# Redesigning a nanobody against an NYN domain protein

The target, an NYN domain-containing protein from Actinoalloteichus hoggarensis: MNADDKTLLLDLENLGSVTLRPRPLRVRLEALLAAAGDHHHAVAAYAVADGTPDALSSVLAELRIAPLRVAHEPNAAELALIAHAEHVHAEGGRVFLVGSADGRLADLVSLGRVEVLVWEG

The starting binder, a 120-residue nanobody: EVQLAESGGGLVEPGGSLRLSCAASGRTFGILNVGWGRQAPGKQRELVATIFRLGLIDYVDSVKGRFTISRDNAKNTVYLQMNSLKPEDTAVYYCNALERISGSDYTASWGQGTQVTVSS

In silico complex, binder last:
């Protein structure tokens, strides 16, 4: 990756106060992708209850967003996104676009430039 | 699956130090990060310190400069050196690990917890 390649990091467990179903989530994701503009790739972290179908995988695939599916454990989505950001840094990337309601992932500034995206429905 | 065993908790006076250990066993190959969370009575569990596979270290602000996380890969063990302990550090401390199971699937493991009590 080049240093100015942008990686979009989406924390679907913290996009807002409301848990989203696939259809409303698609609208919000399309708005975030439009606000992000060009980027190298996008990942989205979310919890899937054990034994349940992943209702979001087809929407994410249609939007070219790679899933990071985590168990329902404290902070698992955040840890998965930071682990991915560390990998991106090792590959040479230095720019992160963060889609989160409270901007907690903005603390990734040790890995490069962090820009927080505002989402809309 | 990864199994985590914590040790090193105890009772200490304010200003004192403790060193926690977390030994990982089982399938450790896919571990992306190992760290520590803590839960005080009546509070939600919070992350305290995490060391990631490639060496990134992250701390919660309230422990920066006082706590140090480190790793011994030969022993599959992660340590938390806790210095300048305060009563507000009193909590059950849990070791955690995030493991990548397959391409897009991740699982988190937590240990049984070790009690740290800071009291005069």
């Amino acid at each position: 990756m080049n240093a100015d390649d942008k990686t979009l990091l989406l924390d679907l467990e913290n996009l807002g106060s409301v848990t989203l179903r696939p259809r409303p989530l698609r609208v919000r994701l399309e708005a975030l992708l439009a606000a992000a503009g060009d980027h190298h790739h996008a990942v989205a972290a979310y919890a899937v209850a054990d034994g349940t179908p992943d209702a979001l995988s087809s929407v994410l695939a249609e939007l070219r967003i790679a899933p990071l599916r985590v168990a329902h454990e404290p902070n698992a989505a955040e840890l998965a996104l930071i682990a991915h950001a560390e990998h991106v840094h090792a590959e040479g990337g230095r720019v992160f676009l963060v889609g989160s309601a409270d901007g907690r992932l903005a603390d990734l500034v040790s890995l490069g430039r962090v820009e927080v995206l505002v989402w809309e429905g | 699956e990864v199994q985590l065993a914590e040790s090193g908790g105890g009772l200490v006076e304010p200003g004192g130090s403790l060193r926690l250990s977390c030994a990982a066993s089982g399938r450790t190959f896919g571990i992306l990060n190992v760290g520590w969370g803590r839960q005080a009575p009546g509070k939600q569990r919070e992350l305290v310190a995490t060391i990631f596979r490639l060496g990134l270290i992250d701390y919660v602000d309230s422990v920066k400069g006082r706590f140090t996380i480190s790793r011994d890969n030969a022993k599959n063990t992660v340590y938390l050196q806790m210095n300048s302990l305060k009563p507000e550090d009193t909590a059950v401390y849990y070791c955690n690990a995030l493991e990548r199971i397959s391409g897009s699937d991740y699982t988190a493991s937590w240990g049984q917890g070790t009690q740290v009590t800071v009291s005069s």

The site includes a target strand (Pro67 to Val70), the loop after it, and a helix carrying Leu79, Ala80, Ile82, Ala83 and Glu86. The nanobody's CDR3 runs along the strand, CDR2 meets the helix, and CDR1 and the framework add contacts. Numbering is sequential along each chain and follows no antibody scheme.

Every structure and binding verdict here comes from computer modeling, not measurement. A script chooses the replacements, and each variant is built on the best design so far, called the working design. Replaced residues always belong to the binder.

Variant 1. What is the expected binding outcome of D58Y/A108E? Asp58 in CDR2 grazes the target's Ile82, and Ala108 in CDR3 rests against its Glu73. Result: Probably much diminished binding. The model finds no reliable pose. A glutamate beside Glu73 could cause charge repulsion, though the bulky tyrosine may also contribute.

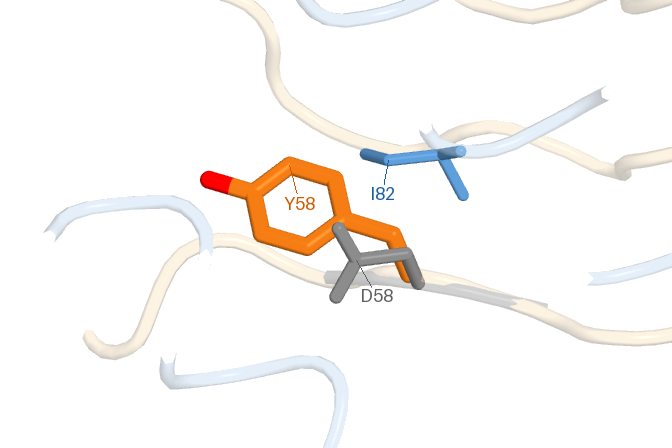
D58Y laid onto the earlier pose near target Ile82, with the old side chain gray, the new one orange and target residues blue. The close-ups each come from a single predicted structure, whose polar contacts are dashed; the text goes by what most predictions agree on, which may be fewer bonds.

Variant 2. Would L54I/Y106V be preferred over the working design? Leu54 in CDR2 packs against the target's Glu86 and hydrogen-bonds to it through the backbone. Tyr106 in CDR3 lies along target Leu68, Arg69 and Val70, pairing backbones with Arg69 and Ala71. Result: No, the working design is predicted to bind far better. No dependable complex emerges. Valine may be too short to cover the tyrosine's surface, but the branching of Ile54 could matter too.

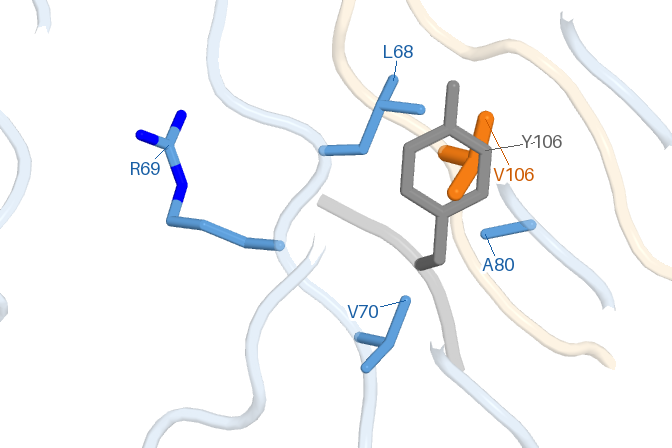
Y106V beside target Leu68, Arg69, Val70 and Ala80.

Variant 3. Is F52M/S104I a stronger binder? Phe52 in CDR2 covers the target's Ile82 and Ala83. Ser104 in CDR3 touches target Pro67, hydrogen-bonds to its backbone and pairs backbones with Arg69. Result: No, it is predicted to be much weaker. Its placement is uncertain. Losing a flat ring on the helix or a small hydroxyl by the strand could each be costly.

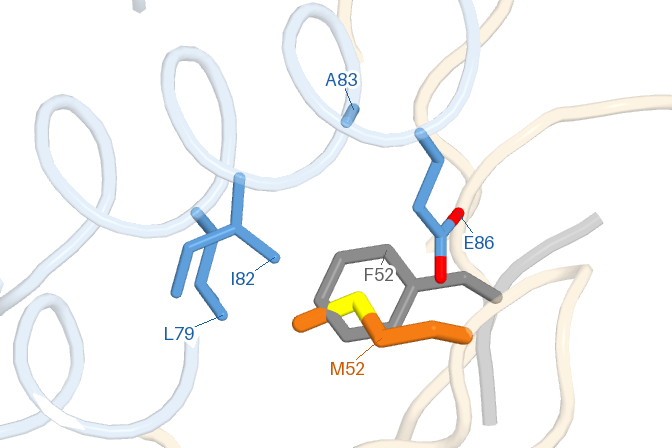
F52M near target Ile82, Ala83 and Glu86.

Variant 4. Would ordering F52L/L56W give me a better binder? Phe52 sits on the target helix, while Leu56 in CDR2 touches target Glu86 and Leu111 and makes a backbone hydrogen bond to Glu86. Result: No, a far worse one by prediction. The model cannot dock it convincingly. Both positions stay hydrophobic, which suggests that shape matters here as well as greasiness.

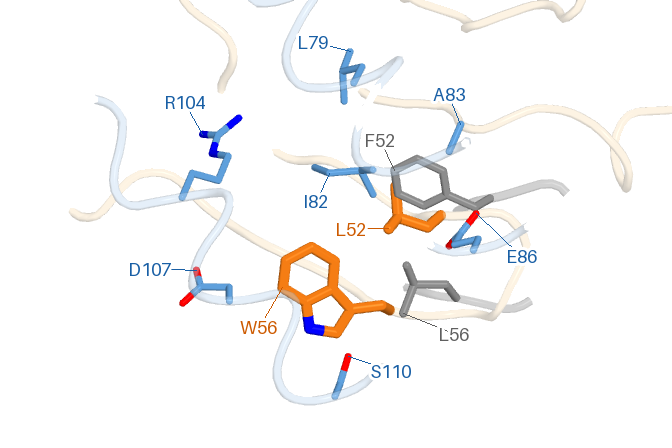
F52L and L56W near target Ile82, Ala83, Glu86 and Ser110.

Variant 5. Does N33D/F52W/G55R/Y106F retain less affinity? Asn33 in CDR1 brushes the target's Leu79 and Ala83, and the backbone of Gly55 in CDR2 bonds to its Glu86. Phe52 and Tyr106 cover the helix and strand respectively. Result: Yes, it is expected to retain far less. No trustworthy pose appears. A charge beside hydrophobic residues, a larger ring and the loss of glycine's flexibility are all plausible causes, and none is isolated.

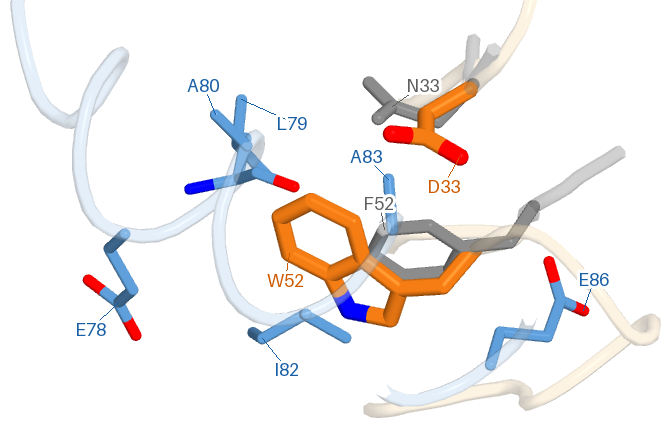
N33D and F52W laid onto the earlier pose near target Leu79, Ile82 and Ala83.

Variant 6. Does D58Q/G103E compromise binding? Asp58 only skims the target's Ile82, and Gly103 in CDR3 has no lasting contact. Result: No, it is a predicted improvement, and it becomes the working design. Gln58 packs against Ile82, while Glu103 stays off the target. The binder's Asp105 adds packing on target Arg69, and Tyr106 reaches Ala80. A longer, neutral side chain plausibly suits Ile82 better than aspartate, although an indirect effect of Glu103 remains possible.

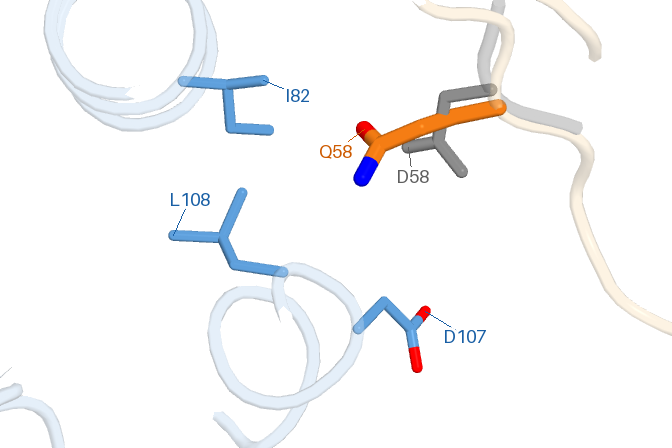
D58Q near target Ile82, Asp107 and Leu108.

Variant 7. What is the expected outcome of L56I/D105S/Y106P/T107N? Leu56 touches the target's Glu86 and Leu111. In CDR3, Asp105 forms a salt bridge with target Arg69, Tyr106 packs on the strand and pairs backbones with it, and Thr107 grazes Ala71. Result: Probably much diminished binding. The model settles on no credible arrangement. Proline lacks the backbone NH used in strand pairing and serine cannot form a salt bridge, so CDR3 may lose its grip.

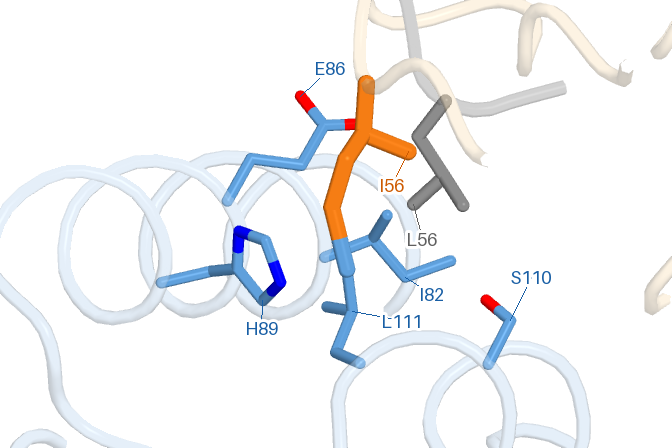
L56I near target Ile82, Glu86 and Leu111.

Variant 8. Would N33L/V34M be preferred for engaging the target? In CDR1, Asn33 sits just within reach of target Leu79 and Ala83, and Val34 makes no steady contact. Result: Yes, it is predicted to bind better, and both replacements carry forward. Leu33 packs on Leu79, a natural hydrophobic match, while Met34 could only be helping indirectly. The binder's Trp110 gains a hydrogen bond to target Glu73. There are losses too: Phe52 leaves Leu79, Gln58 leaves Ile82, and Tyr106 loses its backbone bond to Ala71.

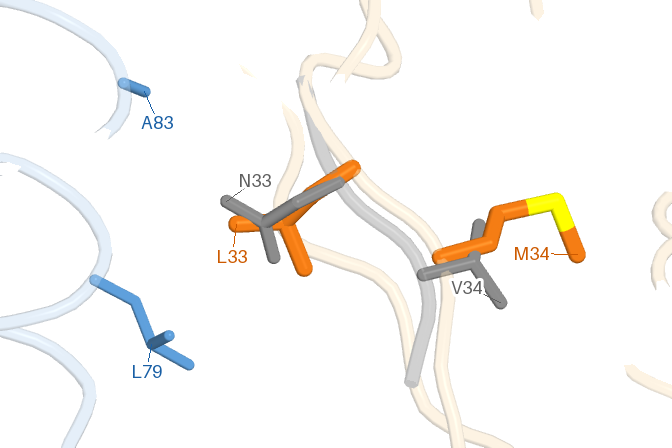
N33L and V34M with target Leu79 and Ala83.

Variant 9. Is G55E/D105Y a stronger binder? Gly55 bonds to the target's Glu86 through its backbone, and Asp105 holds the salt bridge to Arg69. Result: No, the prediction is far weaker binding. The pose shifts. Tyr105 spreads over target Val48, Asp50 and Arg69 to Ala71, but the salt bridge is gone. Glu55 has no stable contact, Leu54 also loses its bond to Glu86, and Leu33 moves from Leu79 to Ala83. The new contacts apparently cannot repay the disruption of both polar anchors.

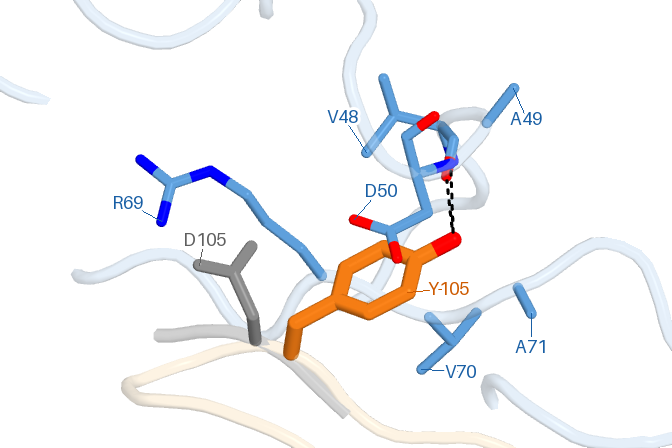
D105Y among target Val48, Asp50, Arg69, Val70 and Ala71.

Variant 10. Would ordering F52S/L56I/L98P/S104T give me a better binder? Phe52 and Leu56 pack around the target's Ile82, Ala83 and Glu86. Leu98 in CDR3 covers target Leu79 and Ala80, and Ser104 lies against the strand. Result: No, a much worse binder is expected. There is no reliable complex to inspect. Serine and proline probably strip hydrophobic cover from the helix, and proline may also distort CDR3.

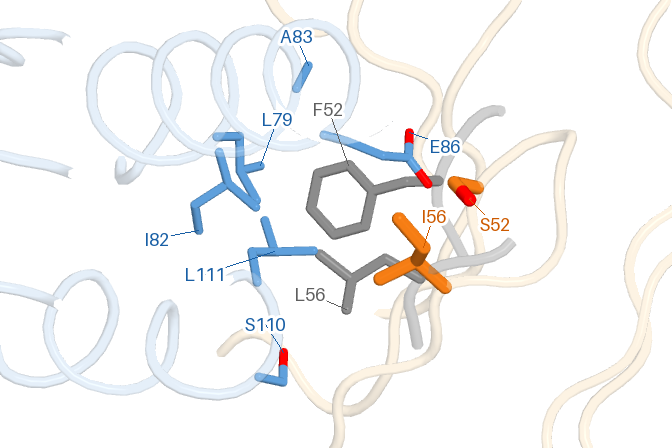
F52S and L56I laid onto the earlier pose near target Ile82, Ala83, Glu86 and Leu111.

Variant 11. Does L54D/L56F retain less affinity? Both leucines pack against the target's Glu86 and offer it backbone hydrogen bonds, and Leu56 also reaches Leu111. Result: Yes, far less in the model. Phe56 touches Glu86, Ser110 and Leu111, but Asp54 puts a negative charge close to Glu86. The pose moves, the backbone bonds from positions 54 to 56 disappear, and binder Leu32 and Leu33 lose their helix contacts. Repulsion is a likely cause, though the larger ring may share the blame.

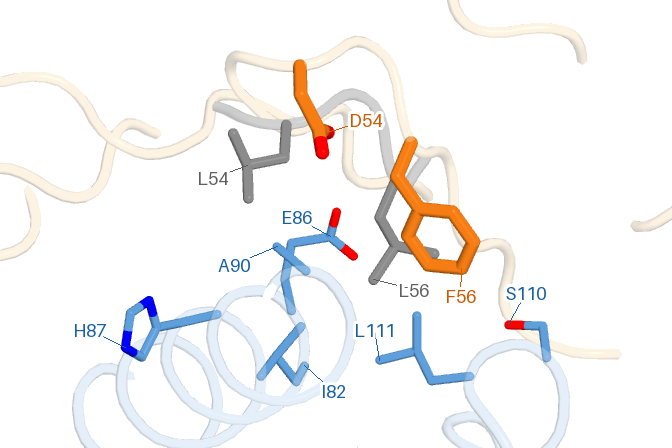
L54D and L56F near target Glu86, Ser110 and Leu111.

Variant 12. Does S104A/D105S compromise binding? Ser104 touches the target's Pro67 and pairs backbones with Arg69, while Asp105 packs on Arg69 and forms the salt bridge. Result: Yes, it is predicted to compromise it severely. Ala104 keeps the serine's contacts and Phe52 regains target Leu79, but Ser105 scarcely reaches Arg69. The missing salt bridge is the most evident explanation.

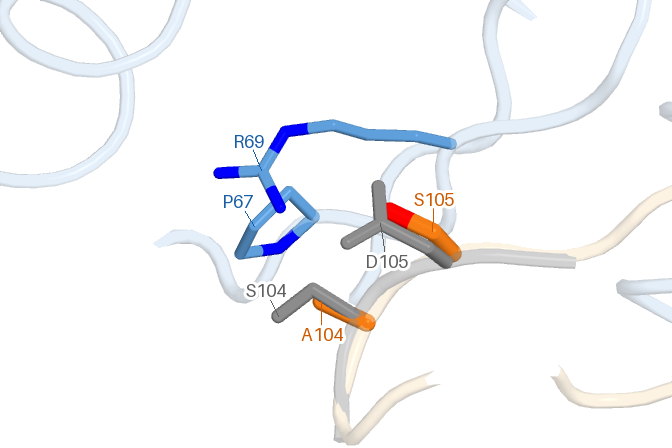
S104A and D105S beside target Pro67 and Arg69.

Variant 13. What is the expected outcome of L33I/S104K? Leu33 rests on the target's Leu79, and Ser104 lies by Pro67 and Arg69. Result: Probably much diminished binding. Both new residues keep the old contacts. Asp105 loses its packing on Arg69, while Phe52 regains Leu79 and Tyr106 its bond to Ala71. Lysine may sit poorly near the positive Arg69, but the contacts do not explain so large a drop.

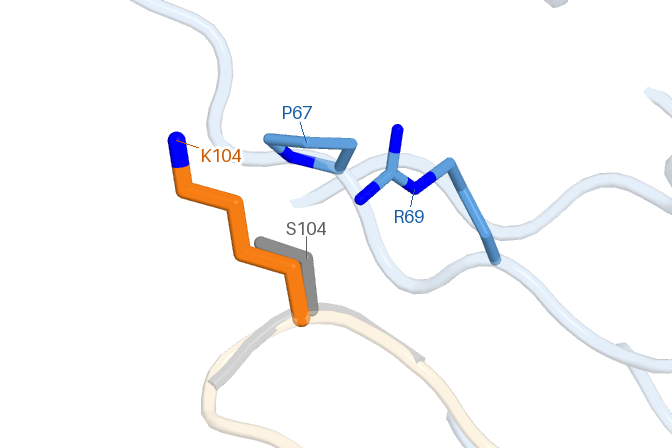
S104K beside target Pro67 and Arg69.

Variant 14. Would L32Y/L98S be preferred over the working design? Leu32 in CDR1 touches the target's Ala83, and Leu98 covers Leu79 and Ala80. Result: No, the working design is expected to bind far better. Tyr32 still meets Ala83, but Ser98 falls out of contact. Binder Leu47, Leu56 and Asp105 also lose packing, despite a new bond from Ser104 to Pro67. A small polar residue at 98 probably leaves the hydrophobic patch poorly covered.

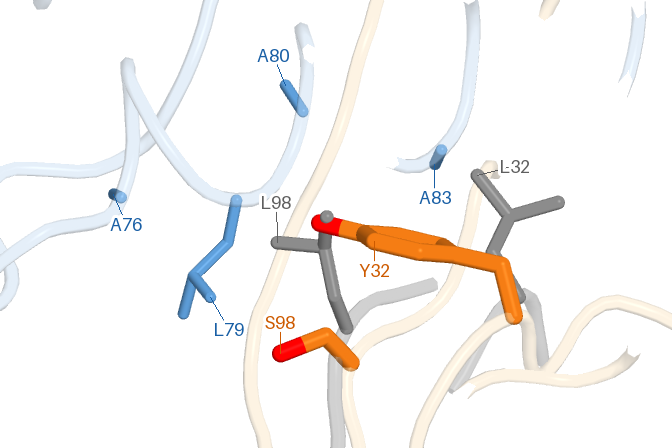
L32Y and L98S near target Leu79, Ala80 and Ala83.

Variant 15. Is L54R/N96I/L98F/Y106I a stronger binder? Leu54 engages the target's Glu86, Asn96 in CDR3 skims Leu79, and Leu98 covers Leu79 and Ala80. Tyr106 spans target Leu68 to Val70 and Ala80. Result: No, it is predicted to be weaker. Arg54 keeps the Glu86 contacts and adds Ala90, Ile96 makes no steady contact, and Phe98 trades Ala80 for Ala76. Ile106 pairs backbones with the strand but stops packing on Leu68 and Arg69. Reduced strand coverage may outweigh the gains, which include a hydrogen bond from Gln58 to target Asp107.

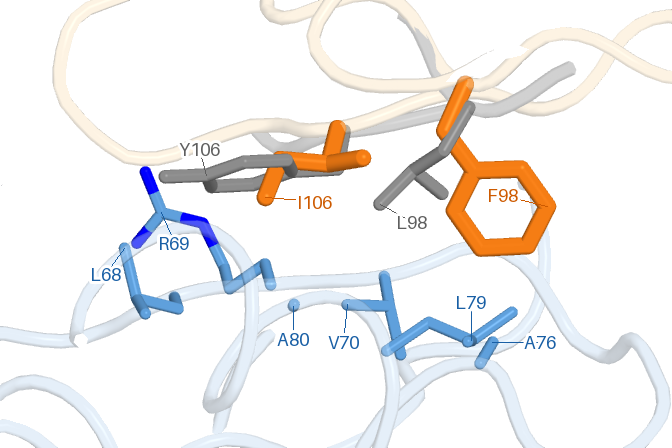
L98F and Y106I near target Leu68, Arg69, Val70, Ala76 and Leu79.

Variant 16. Would ordering F29S/R53K/T107K/A108L give me a better binder? Phe29 in CDR1 and Thr107 have no lasting contacts, Arg53 in CDR2 brushes the target's Glu86, and Ala108 rests against Glu73. Result: Yes, a better binder by prediction, and it becomes the working design. Leu108 packs on target Ala76 and Leu79, while the other replacements make little or no contact. Gln58 returns to Ile82 and Tyr106 leaves Val70. Extra hydrophobic cover on the helix is the likeliest reason, though Leu108 is never tested alone.

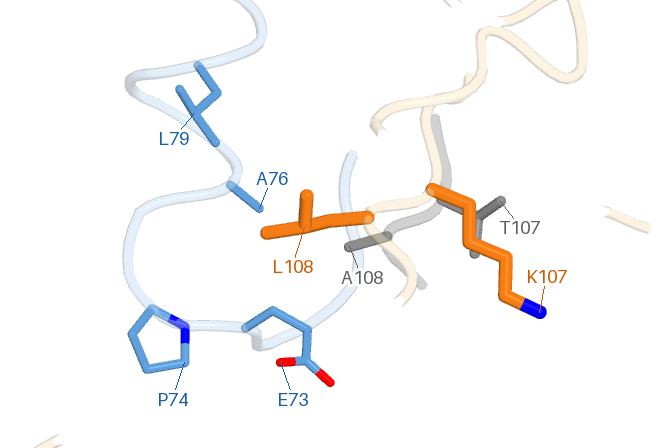
T107K and A108L near target Glu73, Ala76 and Leu79.

The best design overall is variant 16, which carries F29S/N33L/V34M/R53K/D58Q/G103E/T107K/A108L. It has a confidently modeled interface and is predicted to bind far better than the start.

Its sequence: EVQLAESGGGLVEPGGSLRLSCAASGRTSGILLMGWGRQAPGKQRELVATIFKLGLIQYVDSVKGRFTISRDNAKNTVYLQMNSLKPEDTAVYYCNALERISESDYKLSWGQGTQVTVSS

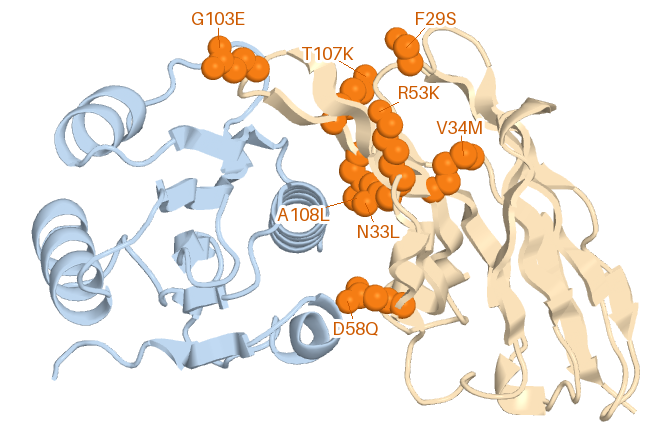
The final complex, with the target pale blue, the binder pale orange and side chains that differ from the start as orange spheres.

What does this target want? Since replacements always come in groups, the lessons for single positions are inferences. The predictions favor hydrophobic cover along the helix. Binder Leu33, Leu47, Leu98 and Leu108 gather around target Leu79, while Leu32 and Phe52 cover Ala83. Phe52 and the neutral Gln58 meet Ile82. Each improving variant turns a small or marginal contact into packing on this helix.

The predictions also favor keeping the polar anchors. The backbones of binder Leu54, Gly55 and Leu56 hold target Glu86. At the strand, Ser104 and the aromatic Tyr106 pair backbones with target Arg69, and Asp105 supplies its opposite charge. In the framework, Arg45 forms a salt bridge with target Glu73, and Trp110 hydrogen-bonds to it.

The changes to avoid, on these predictions, are acidic side chains near the target's Glu73 or Glu86, loss of the binder's Asp105, proline at 98 or 106, and a small polar residue at 98. Every variant that replaces Phe52, Leu56, Ser104 or Tyr106 is also predicted to bind worse, so those are best left in place.